# Side-chain changes in an antibody against ribosomal protein L29

The site on 50S ribosomal protein L29 from Thalassoglobus posed a mixed chemical problem. Its helical segments placed greasy side chains among polar ones, while the intervening loop presented acidic groups and exposed backbone. A binder had to cover the nonpolar surface without leaving buried polar atoms unpaired. The binder examined here was an antibody Fv, made of heavy-chain and light-chain variable domains.

Target sequence: MPLKEATLQRQLEVAQKERAAIESQFEGLEPKKQPMWRKANATVENIELRLSKAKSRSANTSEDDS

Starting antibody: VH: QVQLVQSGGGLVKPGGSLRLSCAASGFTSNDGRMSWIRQAPGKGLEWVSDISSKSDLIEYADFVKGRLTISRDNVKNSMYLHMNSLRVEDTAVYYCARNYKKRRVWGQGTLVTVSA VL: EIVMTQSPGTLSLSPGETATLSCRASQMVKYDLVAWYQQRRGQAPRLLIYGVSTRATDTPDRFRGSGSGTDFILTISRLEPEDFAVYYCQYMSLSTSTFGQGTKLEIK

Predicted starting complex, target first:
Amino acid sequence: MPLKEATLQRQLEVAQKERAAIESQFEGLEPKKQPMWRKANATVENIELRLSKAKSRSANTSEDDS
Amino acid sequence: QVQLVQSGGGLVKPGGSLRLSCAASGFTSNDGRMSWIRQAPGKGLEWVSDISSKSDLIEYADFVKGRLTISRDNVKNSMYLHMNSLRVEDTAVYYCARNYKKRRVWGQGTLVTVSA
Amino acid sequence: EIVMTQSPGTLSLSPGETATLSCRASQMVKYDLVAWYQQRRGQAPRLLIYGVSTRATDTPDRFRGSGSGTDFILTISRLEPEDFAVYYCQYMSLSTSTFGQGTKLEIK
């Protein structure tokens, strides 16, 4: 896994863990409507997008057309 | 109608053990966080422990120091507080509580008295 | 570690007035995970507000939570006789929780 992708993957895991912990605090209290959950979720989605783009660039530059 | 019914309290000597039970009825799902909160006679509220719906996130107050253990059985719709090495300062009414549909449902409270 | 300090200790007011109850954290809180509870004499506590400002089901509109950082406020407008009770704030981190010591709202 390229260095940039590995860094993004670690950041994703941290962000997902934080989102899950916030969600657990609001279980039964509509967690996904809470501003702090929405912020944590936006962070996860941002990292997911960046990771997808990094994987696409790596695949395009490092693989030969067979 | 939703309800939490508590049992298992009583009088014990220091160093003794008890198991508090909190039985749920009328809930349509098991997705609410549950808590133990205690209140010494004439005193304020004190948080004891929280447990997530799947029992995968459990937290304790610092004063617990491994003496109390929370558990949750979603098949039996019950939560427990296993209490060991009890001290006089553990004397309190113990409440269980559960988040449900944007509110918190409370049990009636169970008195635990620790006295020589 | 974080201490939640409520003020005043006792607040004496009449029905129809507005109560302002304060809750201060000893340190800046990382998450706005503050809740407010009402406890009438001889009863279990009742959740009023969670997430700083979100009213729980059946919490009347006259109860409003606000604040950020270290300072959090519960405002009770148009006080009703049943509102005279003890009020607790609670801070919840992702690993610990702590209650304030309570504010007694008593009838003047």

All structures and binding effects were computed, and none was measured. Residues are numbered sequentially along each chain, and those without a heavy-chain or light-chain label belong to the target. Each mutant was compared with the parent sequence, meaning the best design up to that point.

## The light-chain loops and the Glu18 helix

Once light-chain p.Tyr31His and p.Leu94Ile were introduced, the antibody was predicted to bind more loosely. The tyrosine had hydrogen-bonded to Glu18 and rested against Glu18 and Ile22, whereas the shorter histidine reached only Ile22. The leucine had covered Ala21 and Ile22, but isoleucine, which branches closer to the backbone, kept only Ala21. Either loss could have contributed, and the parent sequence was retained.

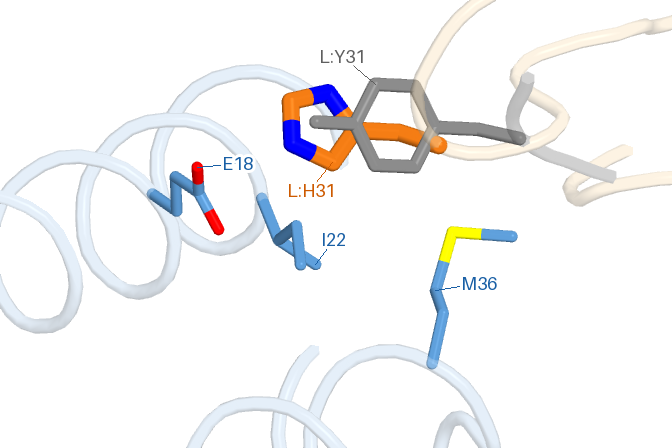
Light-chain p.Tyr31His beside Glu18, Ile22 and Met36, with the old side chain gray, the new one orange and target residues blue. The close-ups each come from a single predicted structure, whose polar contacts are dashed; some don't hold up in repeat predictions, and the text doesn't count them.

For light-chain p.Thr96Ser, predicted binding was essentially flat. Neither side chain made lasting contact with the target, so the missing methyl group apparently mattered little. The change was not kept.

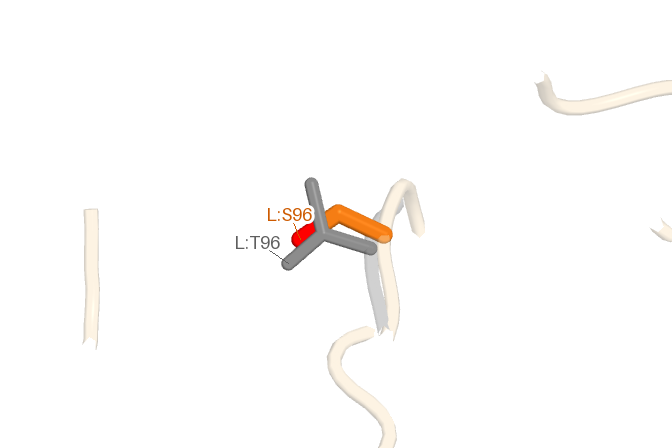
Light-chain p.Thr96Ser, with no target residue near enough to be drawn.

## The Glu27–Leu29 loop and its surroundings

In the mutant combining heavy-chain p.Gly32Arg and p.Asn99Lys, the modelled hold on the target was far weaker. The glycine had grazed Glu27 and Gly28, while the asparagine had hydrogen-bonded to the Glu27 backbone and lain against Gly28 and Leu29. The mutant could not be placed reliably on the target. Long cationic side chains may have crowded this close approach, despite the nearby acid.

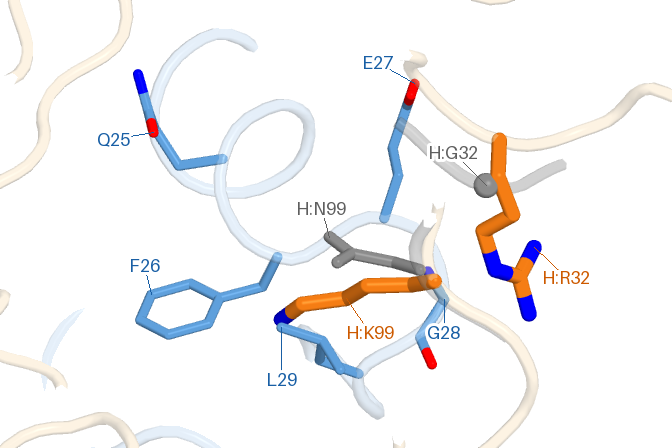
Heavy-chain p.Asn99Lys and p.Gly32Arg, laid onto the earlier design's pose, near target residues Gln25 to Leu29.

Predicted binding after heavy-chain p.Ser52Gly was weaker. Both serine and glycine only brushed Ser24 and Glu27, but their neighbours shifted. Heavy-chain Arg33 lost its hydrogen bonds to the backbones of Ser24 and Glu27, while heavy-chain Gly32 gained one to Glu27 and heavy-chain Leu57 settled against Ser24. The flexible glycine may have loosened the loop that supported these neighbours.

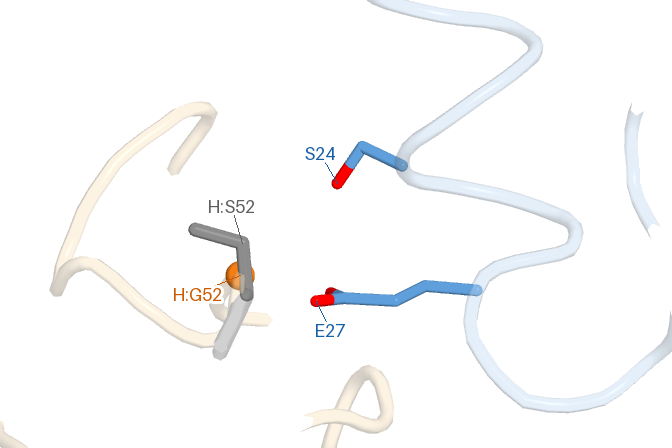
Heavy-chain p.Ser52Gly near Ser24 and Glu27.

Following heavy-chain p.Ser52Val and p.Arg103His, computed binding was reduced. The serine had lain at the edge of Ser24 and Glu27, and the arginine had just reached Leu29. No dependable binding geometry emerged, so contacts could not explain the decline or assign it to either change.

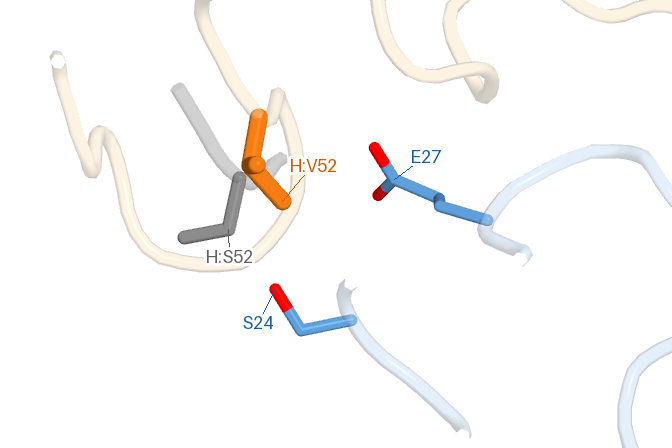
Heavy-chain p.Ser52Val near Ser24 and Glu27.

The mutant carrying heavy-chain p.Tyr100Ser with light-chain p.Tyr31Phe, p.Tyr50Lys and p.Gly51Phe was predicted to be strongly affinity-lowering. Light-chain Tyr50, a framework residue, had covered Phe26, Leu29 and Gln34 and hydrogen-bonded to the Leu29 backbone. Lysine removed its ring, and phenylalanine lacked the hydroxyl that light-chain Tyr31 could offer Glu18. Heavy-chain Tyr100 had only skimmed Gly28, as light-chain Gly51 had Phe26 and Gln34. The mutant's placement was uncertain, and these possible causes could not be separated.

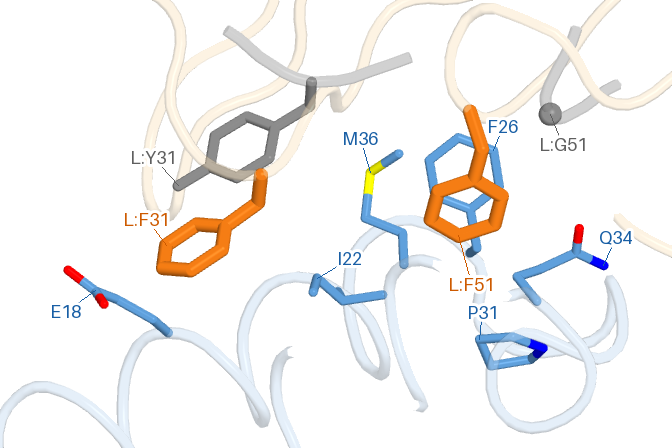
Light-chain p.Gly51Phe and p.Tyr31Phe among Glu18, Ile22, Phe26, Pro31, Gln34 and Met36.

With heavy-chain p.Arg103Phe alone, the antibody was expected to bind more loosely. The arginine's marginal contact with Leu29 did not account for this, and the mutant had no reliable pose. Its charge, or a role in shaping CDR-H3, may have mattered. The starting antibody remained the parent sequence.

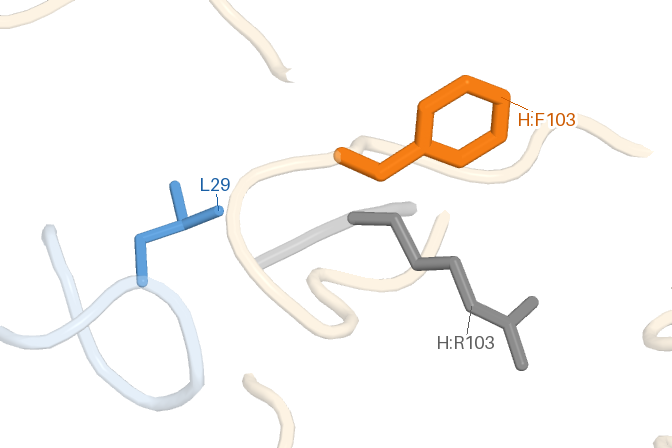
Heavy-chain p.Arg103Phe beside Leu29.

## The helical turn at Ser24 and Gln25

For heavy-chain p.Ser52Asn with p.Leu57Arg, predicted binding was up. Asparagine stayed as peripheral to Ser24 and Glu27 as serine had been. The leucine had scarcely reached Ser24, but the longer arginine lay against Ala20 and Ala21. Light-chain Tyr31 also gained contact with Met36, although heavy-chain Arg33 lost its backbone pairing with Glu27. Wider coverage of the helix was a plausible cause, but neither change was tested alone. This mutant became the parent sequence.

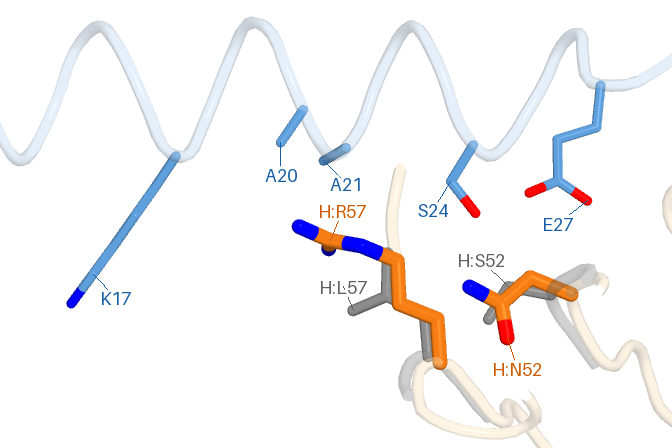
Heavy-chain p.Leu57Arg and p.Ser52Asn alongside Lys17, Ala20, Ala21, Ser24 and Glu27.

In the heavy-chain p.Arg33His mutant, the modelled hold was about the same. Histidine gave up the arginine's hydrogen bonds to Ser24, but leaned on Ser24 and Gln25 and paired backbone to backbone with Glu27. Heavy-chain Asn99 gained a hydrogen bond to the Gln25 backbone, light-chain Lys30 formed a salt bridge with Glu18, and light-chain Tyr31 reached Ala40. Meanwhile, light-chain Ser93 lost its bond to Gln25 and light-chain Leu94 left Ile22. Gains and losses apparently balanced, and arginine was retained.

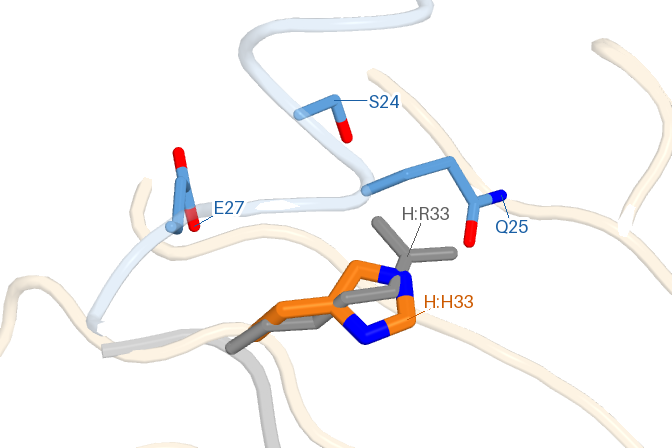
Heavy-chain p.Arg33His beside Ser24, Gln25 and Glu27.

Computed binding after light-chain p.Met92Ser was stronger. Both residues made only glancing contact with Gln25. Elsewhere, heavy-chain Arg33 recovered its backbone pairing with Glu27, while light-chain Ser93 lost its backbone hydrogen bond to Gln25. The smaller side chain may have let the domains settle differently, although the contacts gave no clear explanation. The change was carried into the parent sequence.

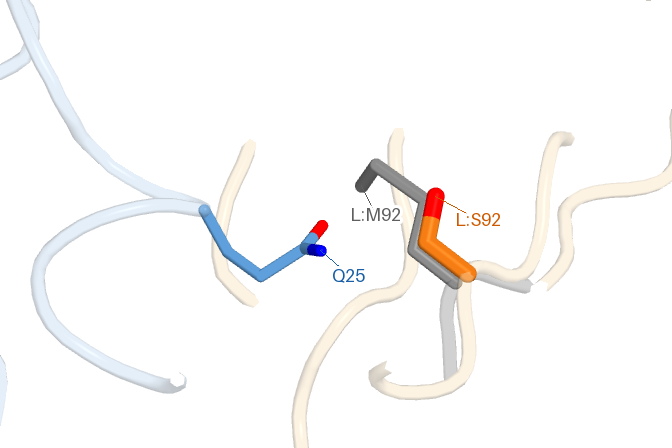
Light-chain p.Met92Ser near Gln25.

## The nonpolar patch and the interface margins

Following heavy-chain p.Lys101Leu with light-chain p.Tyr50Trp, p.Gly51Tyr and p.Leu94Phe, predicted binding was reduced. The new leucine preserved the lysine's backbone bond to Gly28. Tryptophan still covered Phe26 and Leu29 but lost the tyrosine's hydrogen bond to the Leu29 backbone. The tyrosine replacing glycine met Phe26, Pro35 and Met36, and phenylalanine extended the leucine's coverage of Ala21 and Ile22 to Gln25 and Met36. Light-chain Thr54, however, lost a hydrogen bond to Gln34. The added packing may not have repaid the lost polar contacts and charge, and the mutant was set aside.

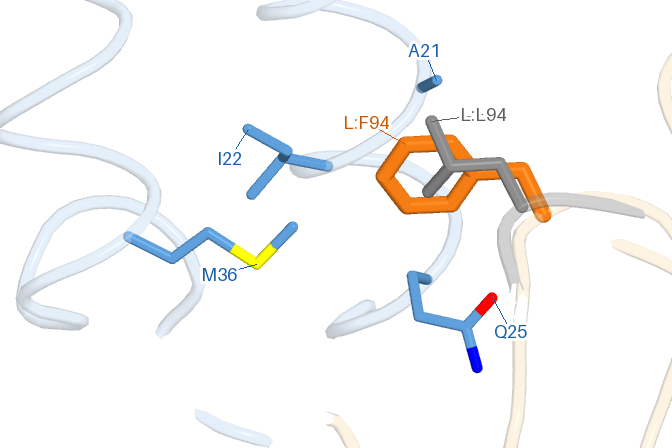
Light-chain p.Leu94Phe among Ala21, Ile22, Gln25 and Met36.

Heavy-chain p.Ser53Asp with light-chain p.Ser93Leu was predicted to lower affinity sharply. Heavy-chain Ser53 had hydrogen-bonded to Glu27 through both backbone and side chain. Aspartate kept the backbone bond but put a negative charge beside the glutamate, a likely source of repulsion. The leucine, replacing a serine near Gln25, only grazed Glu18, Ala21 and Ile22. Heavy-chain Arg57 left Ala21, light-chain Leu33 left Gln25 and light-chain Leu94 left Ile22, so disturbed packing may also have contributed.

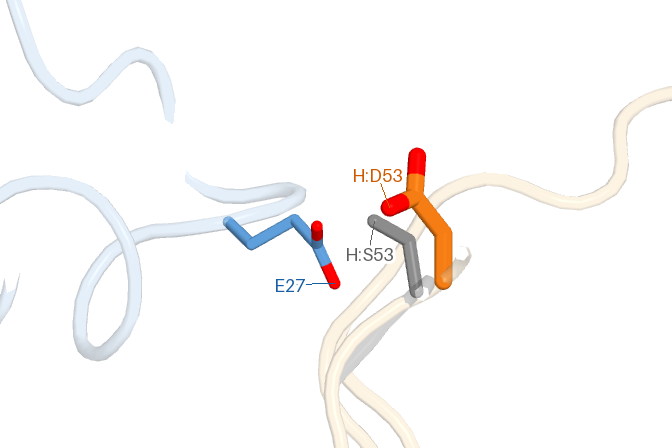
Heavy-chain p.Ser53Asp beside Glu27.

Once light-chain p.Ser95Thr was introduced, the antibody was expected to bind much as before. Neither residue engaged the target steadily, and the extra methyl group was apparently tolerated. Serine was retained.

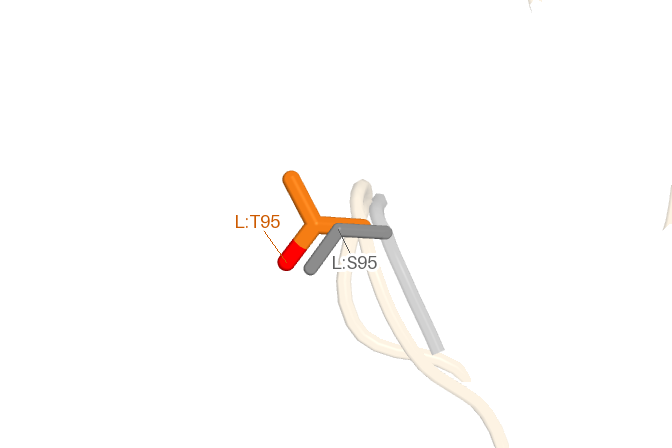
Light-chain p.Ser95Thr, with no target residue close enough to be shown.

For heavy-chain p.Asp31Gly, predicted binding was also flat. Aspartate had skimmed Glu27 and Gly28, and glycine skimmed only Glu27. Removing an acid this loosely associated with the glutamate brought no evident benefit, and the parent sequence stood.

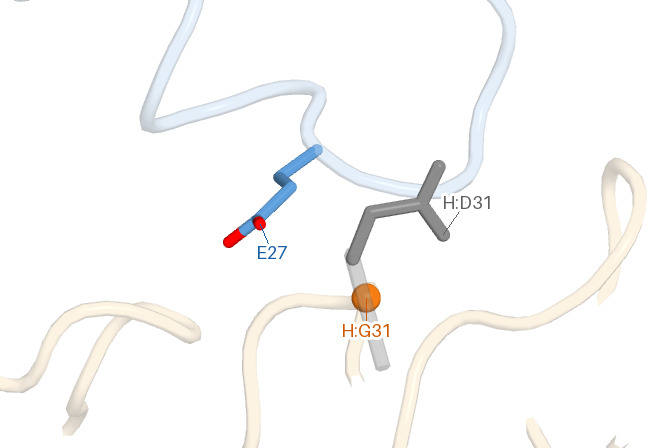
Heavy-chain p.Asp31Gly near Glu27.

## The Ser24–Glu27 junction from both chains

In the mutant with heavy-chain p.Asn52Lys and light-chain p.Ser93Arg, the computed hold was much weaker. Lysine pressed against Ser24 and Glu27, which asparagine had only brushed, but formed no salt bridge. Arginine, like the serine before it, stayed marginal to Gln25, and it also grazed Glu18. Light-chain Lys30 gained a salt bridge with Glu18, but heavy-chain Arg57 left Ala20 and Ala21, and heavy-chain Lys101 lost its backbone bond to Gly28. The longer side chains may have displaced the target.

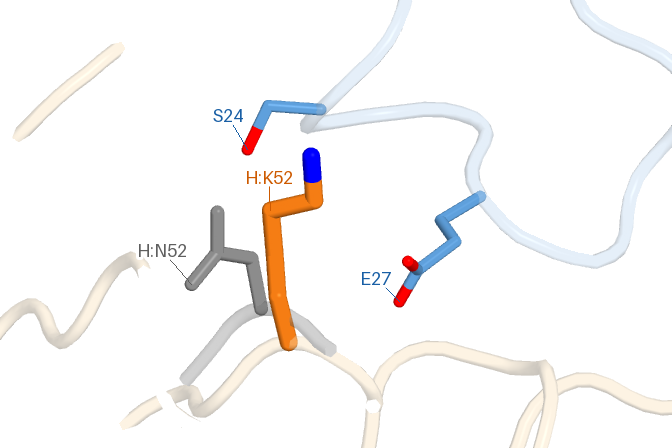
Heavy-chain p.Asn52Lys beside Ser24 and Glu27.

Predicted binding after heavy-chain p.Gly32Asn, p.Arg33Asn, p.Asn52Val and p.Ser53Lys was weaker. Heavy-chain positions 32 and 52 remained peripheral. Heavy-chain Asn33 still bonded to the Ser24 backbone and to Glu27, but lacked the arginine's bond to the Ser24 side chain and its packing against Gln25. Despite its complementary charge, the lysine made no lasting contact, forfeiting the serine's bonds to Glu27. Heavy-chain Arg57 again left the alanines, and light-chain Leu94 left Ile22. A restored bond from light-chain Ser93 to Gln25 apparently did not compensate.

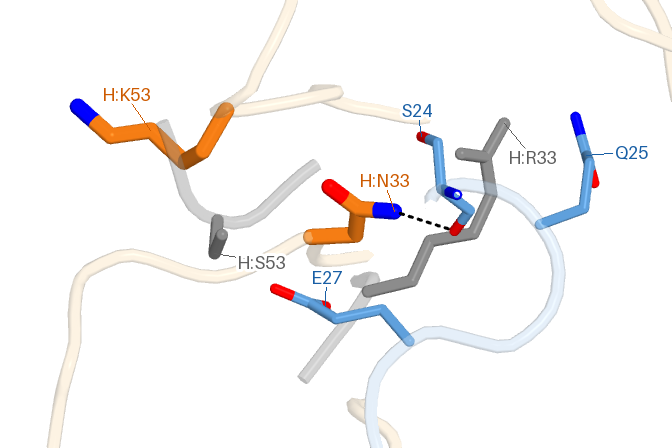
Heavy-chain p.Arg33Asn and p.Ser53Lys near Ser24, Gln25 and Glu27.

Following light-chain p.Leu33Met, modelled binding was essentially unaltered. Methionine kept the leucine's contacts with Gln25, Phe26 and Met36 and added Ile22. Either nonpolar side chain seemed to suit this patch, and the parent sequence was left unchanged.

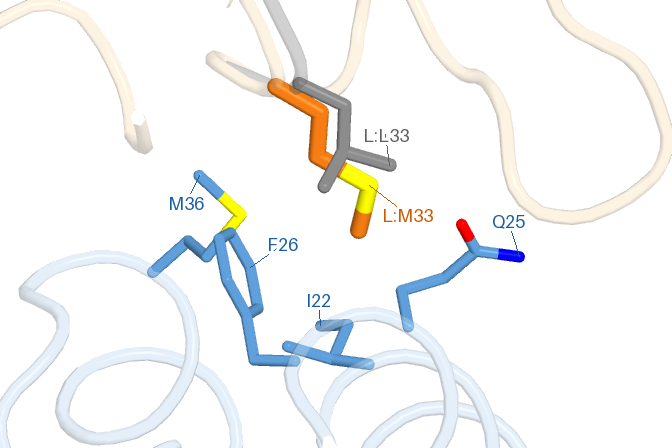
Light-chain p.Leu33Met among Ile22, Gln25, Phe26 and Met36.

The mutant combining heavy-chain p.Asp31Gly, p.Arg33Lys and p.Met34Ser with light-chain p.Leu33Met was predicted to be affinity-enhancing. Where the arginine had hydrogen-bonded to Ser24, lysine bonded to the backbone and side chain of Gln25, and its own backbone engaged Glu27 further. The new glycine and serine made no steady contacts, and the methionine covered the same residues as leucine had. Light-chain Lys30 formed a salt bridge with Glu18, light-chain Tyr31 reached Ala40, and heavy-chain Arg57 shifted from Ala20 to Ser24. Light-chain Tyr50 lost its bond to the Leu29 backbone. Because the glycine and methionine had each been neutral alone, the lysine was a plausible contributor, but an indirect effect of the serine or of the combination remained possible. All four changes were kept.

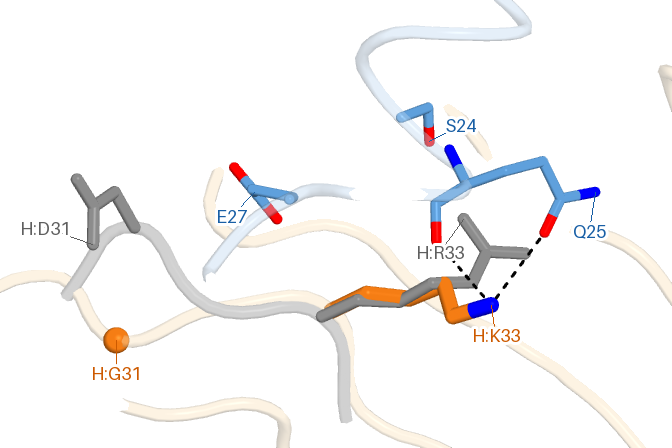
Heavy-chain p.Arg33Lys and p.Asp31Gly near Ser24, Gln25 and Glu27.

## The assembled interface

This last mutant was the best design overall, with a confidently modelled interface and far stronger predicted binding than the starting antibody. It carried heavy-chain p.Asp31Gly, p.Arg33Lys, p.Met34Ser, p.Ser52Asn and p.Leu57Arg, and light-chain p.Leu33Met and p.Met92Ser.

Final antibody: VH: QVQLVQSGGGLVKPGGSLRLSCAASGFTSNGGKSSWIRQAPGKGLEWVSDINSKSDRIEYADFVKGRLTISRDNVKNSMYLHMNSLRVEDTAVYYCARNYKKRRVWGQGTLVTVSA VL: EIVMTQSPGTLSLSPGETATLSCRASQMVKYDMVAWYQQRRGQAPRLLIYGVSTRATDTPDRFRGSGSGTDFILTISRLEPEDFAVYYCQYSSLSTSTFGQGTKLEIK

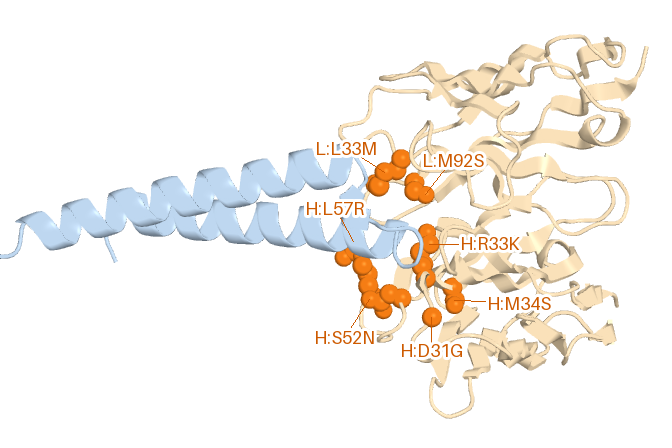
The whole final complex, with the target pale blue, the antibody pale orange and side chains that differ from the start as orange spheres.

The predictions favored a heavy chain that met Gln25 to Gly28 with hydrogen bonds. Heavy-chain Lys33 supplied a long donor for Gln25, heavy-chain Ser53 a small hydroxyl for Glu27, and heavy-chain Asn99 a compact amide for the loop backbone. Heavy-chain Lys101 and Lys102 paired with Gly28 through their own backbones, and heavy-chain Arg57 provided the length to cover Ala21 and Ser24.

On the other side, the predictions favored moderately sized nonpolar residues, with light-chain Met33 or Leu33 against Phe26 and Met36, and light-chain Leu94 against Ala21 and Ile22. Light-chain Tyr50 covered Phe26 and Leu29, while light-chain Tyr31 and Lys30 offered Glu18 a hydroxyl and a positive charge. A small residue was preferred at light-chain position 92.

The predictions disfavored glycine at heavy-chain position 52 and the replacements tried for heavy-chain Arg103. With less certainty, because the changes came in groups, they argued against either charge at heavy-chain position 53, long cations at heavy-chain positions 32, 52 and 99, bulk at light-chain position 93, and extra aromatic rings crowded around Phe26 and Met36.